# Substitutions in a minibinder against a cytoplasmic protein

The target, a cytoplasmic protein or one domain of it: MATNAKADRQFNYDLDYRNLDLRQQPELYRVGKGEMGVLLVRPYKDEILPHWRFKTPEIARESSEKIYQLFLDYKAQGDFVGMDMARKFLQMGYTRSRRYANHASGQKYDGPVPADKKGQSGAHGREQLPRVEDPVKAESARIFYGVYLKAREDPDYKQLRKAWQEKYG

The starting binder, our first template: QDIDLSKYDLSNPADREAARQWLRENYPNLKDQVIEGILDILRVALDEIGSSSPWLDSFLSDILGDGADDF

This is the structural model for those sequences.
């Protein structure tokens, strides 16, 4: 019986996602951290991304409600990967709205990401730029956060996620 | 140097190709499938941000990184 699954618990960027249908081979899916995988995991990316919008609070409400309905549809189908992808898109609606609420350019740190840190989040030795809050994006962020919490704290989702990460990572 | 996406319409094939080439040059270890996924999300995200100067380098480091809650 496998006892160490650290490498298996990380999101696997090495799979050939262009040729995979994760609804058909869900065992290849890894939850990973945060919103990892939103770029790649089909068919869910293609089903969810068309509804992902956050420009204004009205748009964020409509978007988050639609994505939450997809989460519930996936739940009704027993489709954990779909549920988790919908959760990740709700999370990304929050994180993108919040970043632009705090920093209109999207840039939190002064200067470019160092060459050896490309693709890694964090300061990497750069100073943090001052926050200047945009209340429109802040409201979008608050709306997405509420819906993200509903998905994340769904008792069935929590049980399925725990079982999934124990079995596959 | 980071790319200024305010001049780009990623539904336009020439603009998408220019952005793709920038990603290949500045992120040489990314597989083509990751690049296409980035471009798909950016095409939507650029309209939603409403900013004239979203920094792709910062966006990518957040989306690809393992610190998704870094605001």
């Amino acid at each position: 019986m496998a006892t160490n699954a650290k490498a298996d618990r990380q999101f696997n960027y090495d799979l050939d996602y262009r040729n995979l249908d994760l609804r058909q081979q869900p065992e290849l899916y890894r939850v990973g951290k945060g919103e990892m995988g939103v770029l790649l995991v089909r068919p869910y990316k293609d089903e969810i991304l068309p509804h992902w919008r956050f420009k204004t609070p009205e748009i964020a409400r409509e978007s988050s409600e639609k994505i939450y309905q997809l989460f519930l549809d996936y739940k009704a189908q027993g489709d954990f990967v779909g549920m988790d992808m919908a959760r990740k898109f709700l999370q990304m609606g929050y994180t993108r709205s919040r970043r632009y609420a705090n920093h209109a350019s999207g840039q939190k740190y002064d200067g470019p990401v160092p060459a050896d840190k490309k693709g890694q989040s964090g300061a990497h030795g750069r100073e943090q730029l001052p926050r200047v809050e945009d209340p429109v994006k802040a409201e979008s962020a608050r709306i997405f956060y509420g819906v993200y919490l509903k998905a994340r704290e769904d008792p069935d989702y929590k049980q399925l996620r725990k079982a999934w990460q124990e079995k596959y990572g | 140097q980071d790319i200024d996406l305010s001049k780009y319409d990623l539904s336009n094939p020439a603009d998408r190709e220019a952005a793709r080439q920038w990603l290949r040059e500045n992120y040489p270890n990314l597989k083509d499938q990751v690049i296409e996924g980035i471009l798909d999300i950016l095409r939507v995200a650029l309209d939603e941000i409403g900013s004239s100067s979203p920094w792709l380098d910062s966006f990518l480091s957040d989306i690809l990184g393992d610190g998704a809650d870094d605001f």

Every structure and outcome here is a computed prediction, not a laboratory measurement.

## D32->E, D40->H, E48->K

What happens when these acidic residues in the binder's helix 2 change?

Result: Predicted affinity is far lower. In the template, D32 only grazes target R18, while D40 forms salt bridges with target R42 and K45. E48 pairs with target R53 and hydrogen-bonds to the backbone of F54 and K55. Removing negative charge from this basic surface is a plausible cause, but the variant cannot be placed reliably, so its contacts are unknown.

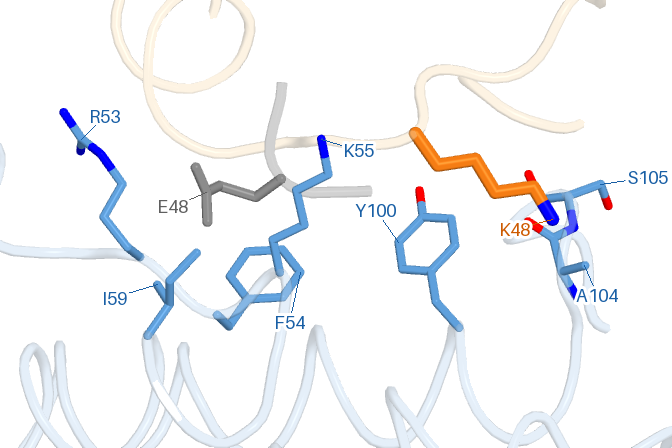
E48->K, with the variant laid onto the template's pose near target R53, F54 and K55, shows the old side chain in gray, the new in orange and target residues in blue. Dashes in these pictures mark polar contacts in a single prediction; only those that persist from model to model count as bonds in the text.

## G37->W, V44->W, I63->M

How do tryptophans in helix 2 and a methionine in helix 3 fare?

Result: They are predicted to impair binding greatly. Where G37 made little contact, W37 reaches target Y17, R18 and L40. W44 keeps valine's contacts with target L49 and W52 but loses R53, and M63 adds target M92 to L39. Binder D40 loses its salt bridge to target K45, so the added bulk may disturb neighboring contacts.

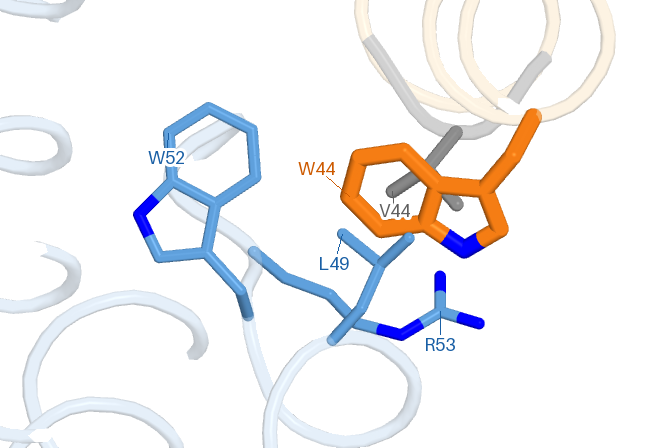
V44->W beside target L49, W52 and R53.

## D40->I, A45->N, D66->Q

What about changing helix 2 along with the C-terminal loop?

Result: Predicted affinity falls. I40 cannot form aspartate's salt bridges with target R42 and K45, which is the likeliest cost. Binder positions 45 and 66 only brush the target, before and after.

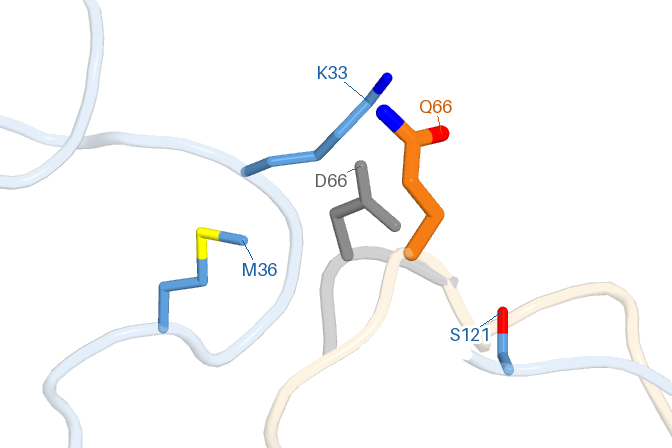
D66->Q near target K33, M36 and S121.

## Q33->D, I49->F, L60->Y

What follows from an acid and aromatic rings in helices 2 and 3?

Result: The variant is expected to bind more weakly. Q33 hydrogen-bonds to the backbone of target L15 and Y17 and lies against Y17, R18 and L40. The shorter D33 loses L15 and L40 and sits near the like charge of target D16. F49 adds target F54 and R96 to its Y100 contact, and Y60 settles against target G119, apparently without compensating.

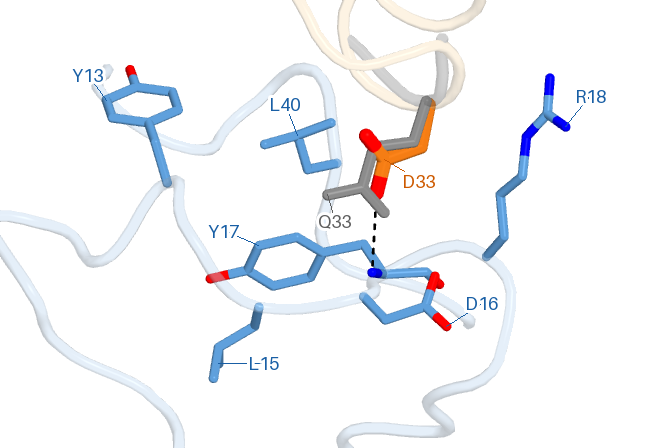
Q33->D among target L15, D16, Y17, R18 and L40.

## Q33->E, V44->I, D70->H

And a longer acid at 33, with changes in helix 2 and the tail?

Result: Predicted binding is about unchanged. E33 gives up glutamine's backbone hydrogen bonds and also nears target D16, but keeps L40 and gains a salt bridge to R18. I44 retains target L49 and R53. H70 trades the salt bridge with target K108 for contacts with T95 and R96. Binder D69 takes over K108, perhaps cushioning that loss.

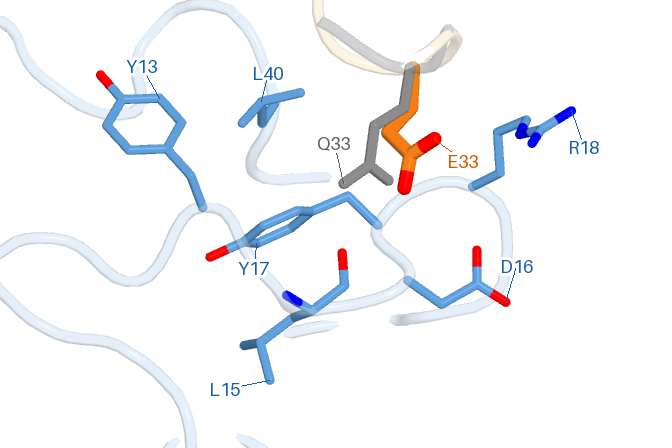
Q33->E beside target D16, Y17, R18 and L40.

## A19->I, K31->R, A45->N

What do substitutions in helix 1, the following loop and helix 2 do?

Result: Together they are predicted to improve binding, and this variant becomes the template. Position 19 has no lasting target contact either way. R31 only skims target Y13 and D14, where lysine had a salt bridge to D14. N45 rests on target W52, which alanine hardly reached, and binder S58 and D66 gain contacts with target Q107 and S121. N45 also appeared in a losing variant, so the credit cannot be assigned.

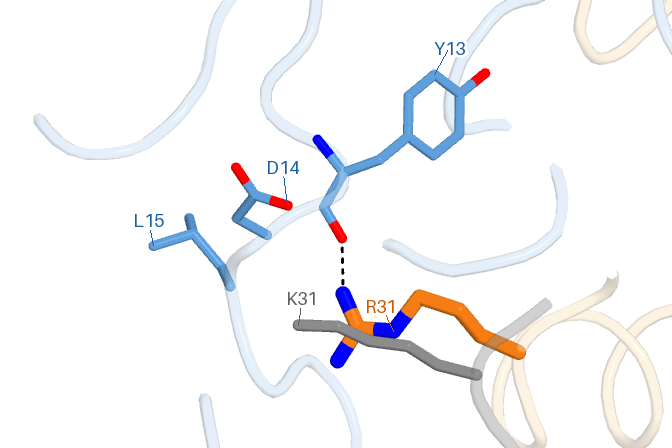
K31->R near target Y13, D14 and L15.

## I41->W, L60->S, F71->E

How does the binder respond to changes in helices 2 and 3 and its last residue?

Result: Modelled affinity drops. F71 lay against target Y94, T95, R98 and R99, whereas E71 finds no stable partner, suggesting that this patch favors a nonpolar side chain. W41 keeps target L39 but exchanges L49 and M92 for W52. Position 60 stays marginal. The pose shifts, and binder D57 loses target V113 and K118.

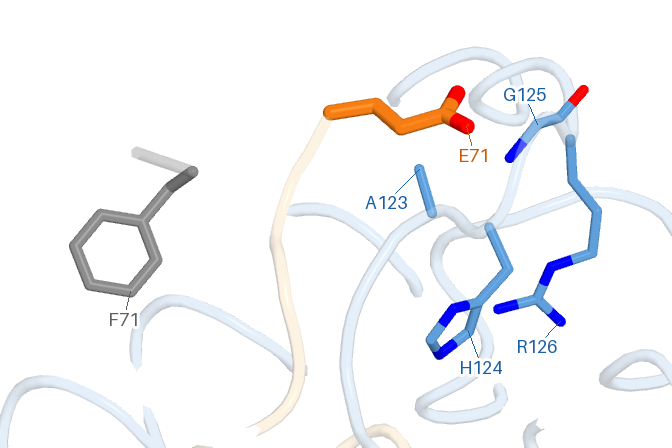
F71->E, with the old binder laid onto the new pose, near target A123, H124, G125 and R126.

## N26->Q, P54->D, D70->S

What comes of polar substitutions in helix 1, the loop before helix 3 and the tail?

Result: They are predicted to impair binding. S70 loses aspartate's salt bridge to target K108 and the backbone hydrogen bonds with R99 and K108, possibly loosening the tail. D54 touches target Q107 where proline touched S105. Position 26 remains barely within reach of target K118.

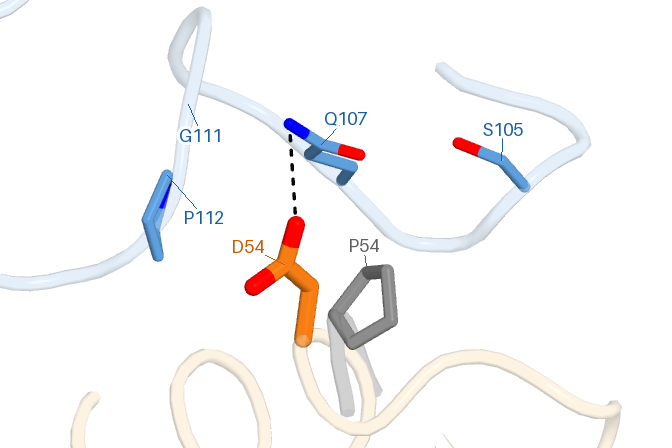
P54->D near target S105, Q107, G111 and P112.

## N45->E, G65->L, F71->L

What if helix 2 gains an acid and the C-terminal loop gains leucines?

Result: Predicted affinity holds level, and the template stays. E45 leaves target W52 for a salt bridge with R96 and a hydrogen bond to Y100. L65 swaps glycine's backbone hydrogen bond with target G119 for packing against Q120 and S121. L71 covers the same target patch as phenylalanine. Gains and losses may cancel.

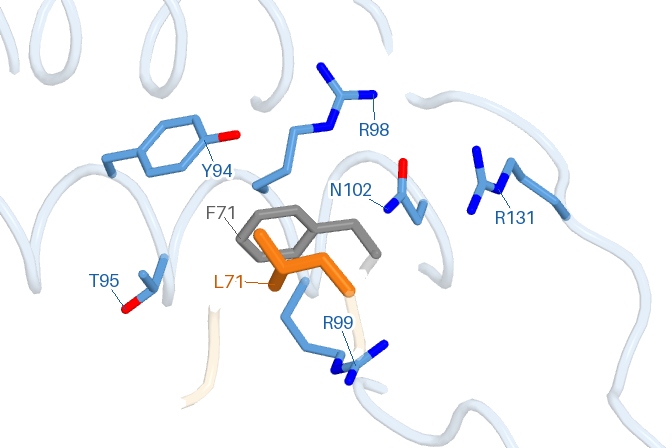
F71->L against target Y94, T95, R98 and R99.

## D47->Y, S61->Y, I63->R

How are larger side chains in helices 2 and 3 received?

Result: Computed affinity is much lower. Y47 forfeits the salt bridge with target K55, and R63 abandons the hydrophobic target residues V38 and L39, a poor match for a charge. Y61 replaces serine's hydrogen bond to the target Q120 backbone with broad packing on V113 and K118 through S121. It may crowd that loop, since binder D57 and L64 lose packing there.

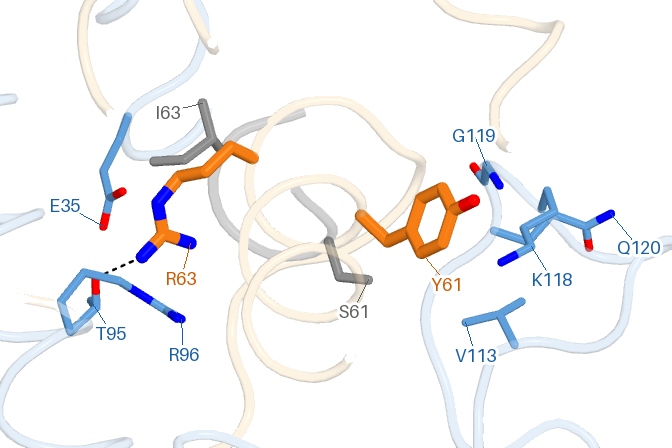
I63->R and S61->Y with target E35, R96, V113, K118, G119 and Q120.

## P54->T, S58->Q, I63->K

What do polar substitutions in and just before helix 3 bring?

Result: Binding is predicted to weaken. T54 moves from target S105 to Q107 and G111. Q58 trades hydrogen bonds with target R96 and G106 for the backbone of K108, Y109 and G111. K63 pairs with target E35, but sits near the positive R96 and leaves V38 and L39. That lost hydrophobic packing may outweigh the new polar contacts.

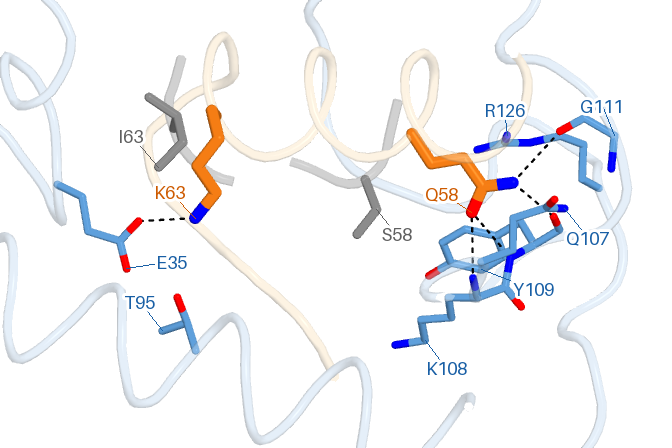
S58->Q and I63->K with target E35, Q107, K108, Y109 and G111.

## R31->I, N45->I, D57->K

What about isoleucines in and before helix 2, with a charge reversal in helix 3?

Result: The predicted affinity is lower. D57 hydrogen-bonded to the backbone of target V113 and paired with K118. K57 holds neither, as expected for a lysine facing another lysine, and the pose shifts. I45 adds target R96 and Y100 to W52, while position 31 stays peripheral.

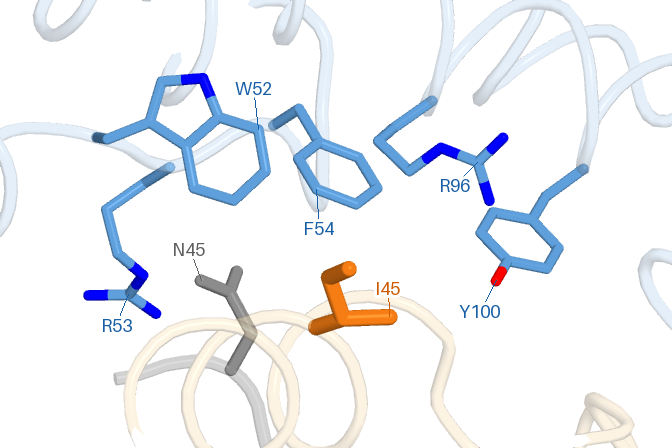
N45->I beside target W52, R96 and Y100.

## R31->A, I63->L, F71->L

How does a loop alanine fare with leucines in helix 3 and the tail?

Result: This combination is predicted to impair binding. A31 loses arginine's faint contact with target Y13 and D14. L63 keeps target L39 but not V38, and L71 slips off target R99 and R131. L71 was tolerated in an earlier variant, which hints at the other substitutions without proving either responsible.

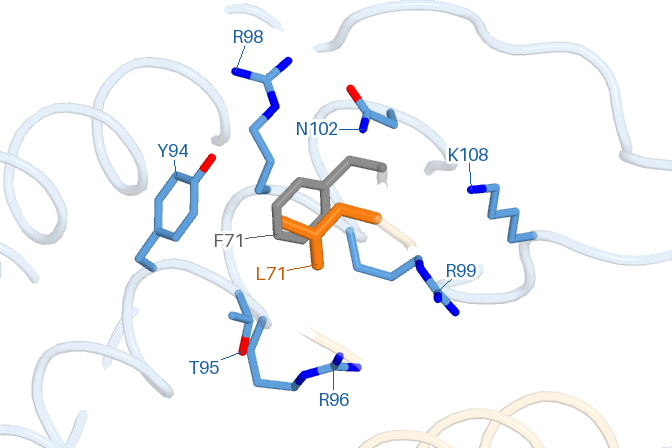
F71->L near target Y94, T95, R98, R99 and N102.

## Q33->Y, S61->W, G67->Y

What happens with aromatics in helix 2, helix 3 and the C-terminal loop?

Result: Predicted affinity falls steeply. Y33 retains target Y17 and L40 but loses R18, and Y67, like glycine, hardly engages. W61 gives up the target Q120 hydrogen bond and presses on V113, K118 and G119, while binder Y27 and D57 lose packing there. As with Y61, a large ring seems to displace its neighbors.

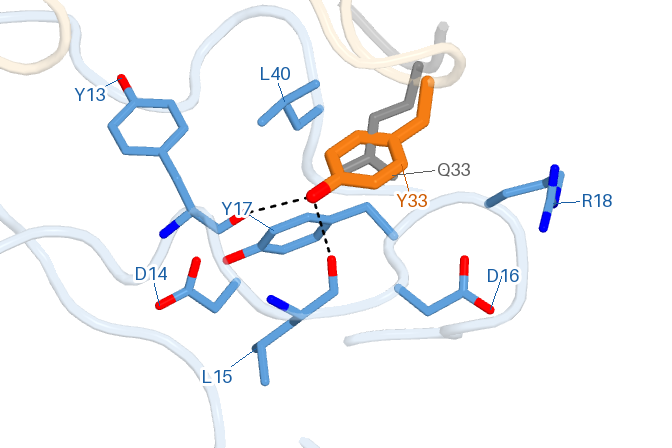
Q33->Y among target Y13, L15, Y17, R18 and L40.

## I41->F, P54->A, I63->V

What do nonpolar swaps in helix 2, helix 3 and the loop between them do?

Result: Predicted affinity rises, making this the new template. F41 keeps target M92 and exchanges L39 and L49 for W52, an aromatic partner. V63 preserves isoleucine's packing on target V38 and L39 with less bulk. A54 leaves target S105 and just brushes Q107. A better hydrophobic fit is plausible, though no substitution is tested alone.

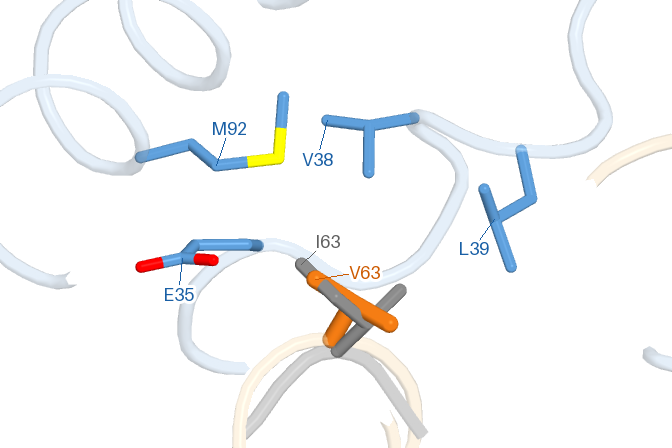
I63->V beside target V38, L39 and M92.

## A54->Q, V63->L, D70->H

What follows from changing the loop before helix 3, the helix itself and the tail?

Result: The variant is predicted to bind far more weakly. Position 54 remains marginal. L63 again misses target V38, and binder F59 loses target L39. H70 again trades target K108 for T95 and R96. It was tolerated before, when binder D69 took over K108, so its effect may depend on context.

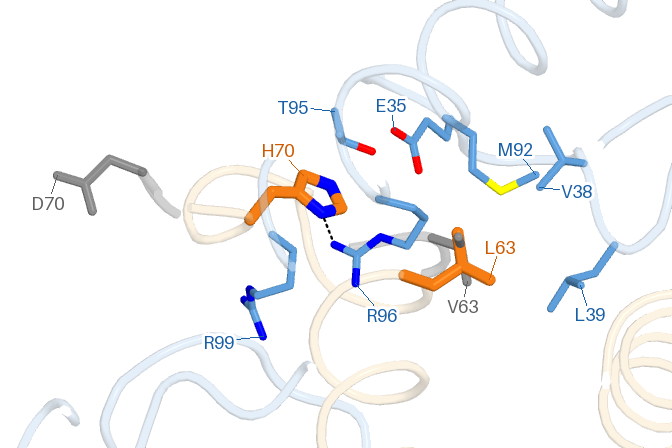
V63->L and D70->H with target V38, L39, T95, R96 and R99.

## D47->H, I49->E, V63->Y

How do new polar groups in helices 2 and 3 fare?

Result: Modelled binding weakens. Position 47 only skims target K55 either way. E49 gains a salt bridge to target R96 and a hydrogen bond to Y100. Y63 leaves target V38 and L39 for E35, M92, T95 and R96, while binder S58 loses its hydrogen bond to R96. The new contacts apparently cannot replace valine's fit.

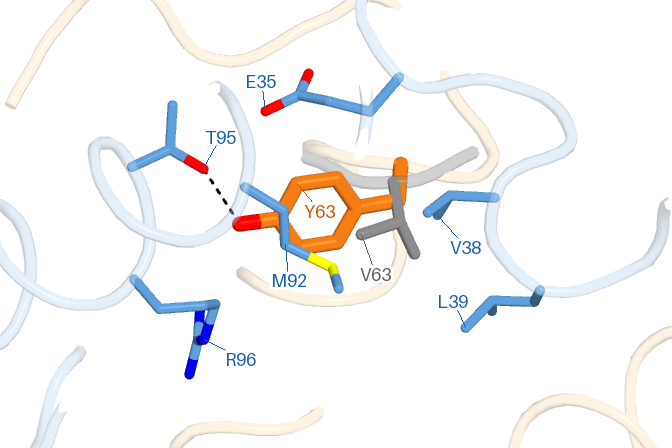
V63->Y among target E35, V38, L39, M92, T95 and R96.

## V34->Y, D40->E, D69->N

What about a tyrosine and a longer acid in helix 2, with an amide in the tail?

Result: They are predicted to impair binding severely. E40 keeps aspartate's charge yet loses the salt bridges with target R42 and K45, suggesting that length matters too. Y34 engages target Y13 and L40, which valine scarcely reached, while binder R31 and Q33 lose Y13. N69 moves from target S121 and G122 to Q91 and T95.

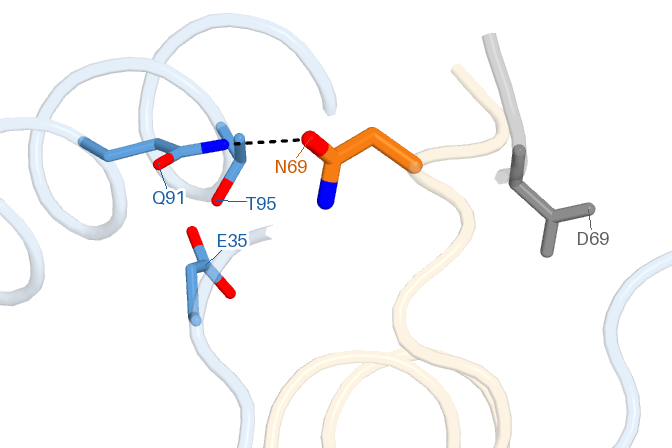
D69->N, with the old binder laid onto the new pose, near target E35, Q91 and T95.

## The best design and what the target wants

The best design carries A19->I, K31->R, I41->F, A45->N, P54->A and I63->V. Its predicted affinity is far higher than the starting binder's, and its interface is modelled with confidence.

Its sequence: QDIDLSKYDLSNPADREAIRQWLRENYPNLRDQVIEGILDFLRVNLDEIGSSSAWLDSFLSDVLGDGADDF

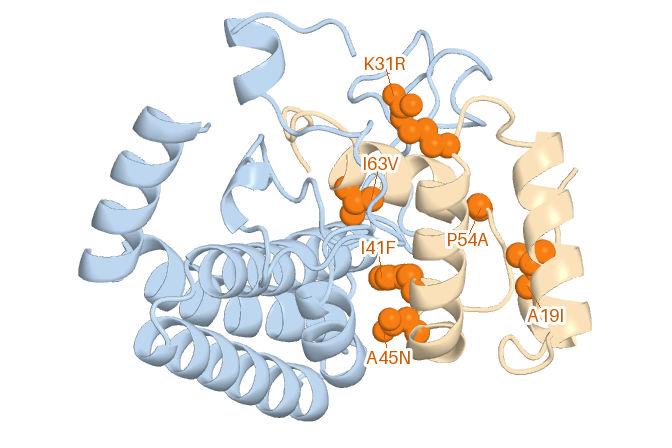
The final complex, with the target pale blue, the binder pale orange and side chains that differ from the start as orange spheres.

Because substitutions came in groups, these preferences are inferences. The predictions favor binder acids facing the target's basic residues: D40 at R42 and K45, E48 at R53 and K55, D57 at K118, D70 at K108, and D62, never varied, at R96 and R99.

They also favor nonpolar side chains of the right size: binder F41 against target W52 and M92, valine or isoleucine at 44 against L49, V63 against V38 and L39, and phenylalanine, or perhaps leucine, at 71 against Y94, T95, R98 and R99. Binder Q33 and S61 suit the exposed backbone of the target's loops, although glutamate at 33 appears tolerable.

The predictions argue against reversing the acids' charges, replacing D40 even with glutamate, placing tryptophan at 41 or 44, putting a large ring at 61, or using a long, charged or aromatic residue at 63. New contacts often come with lower predicted affinity when established ones are lost.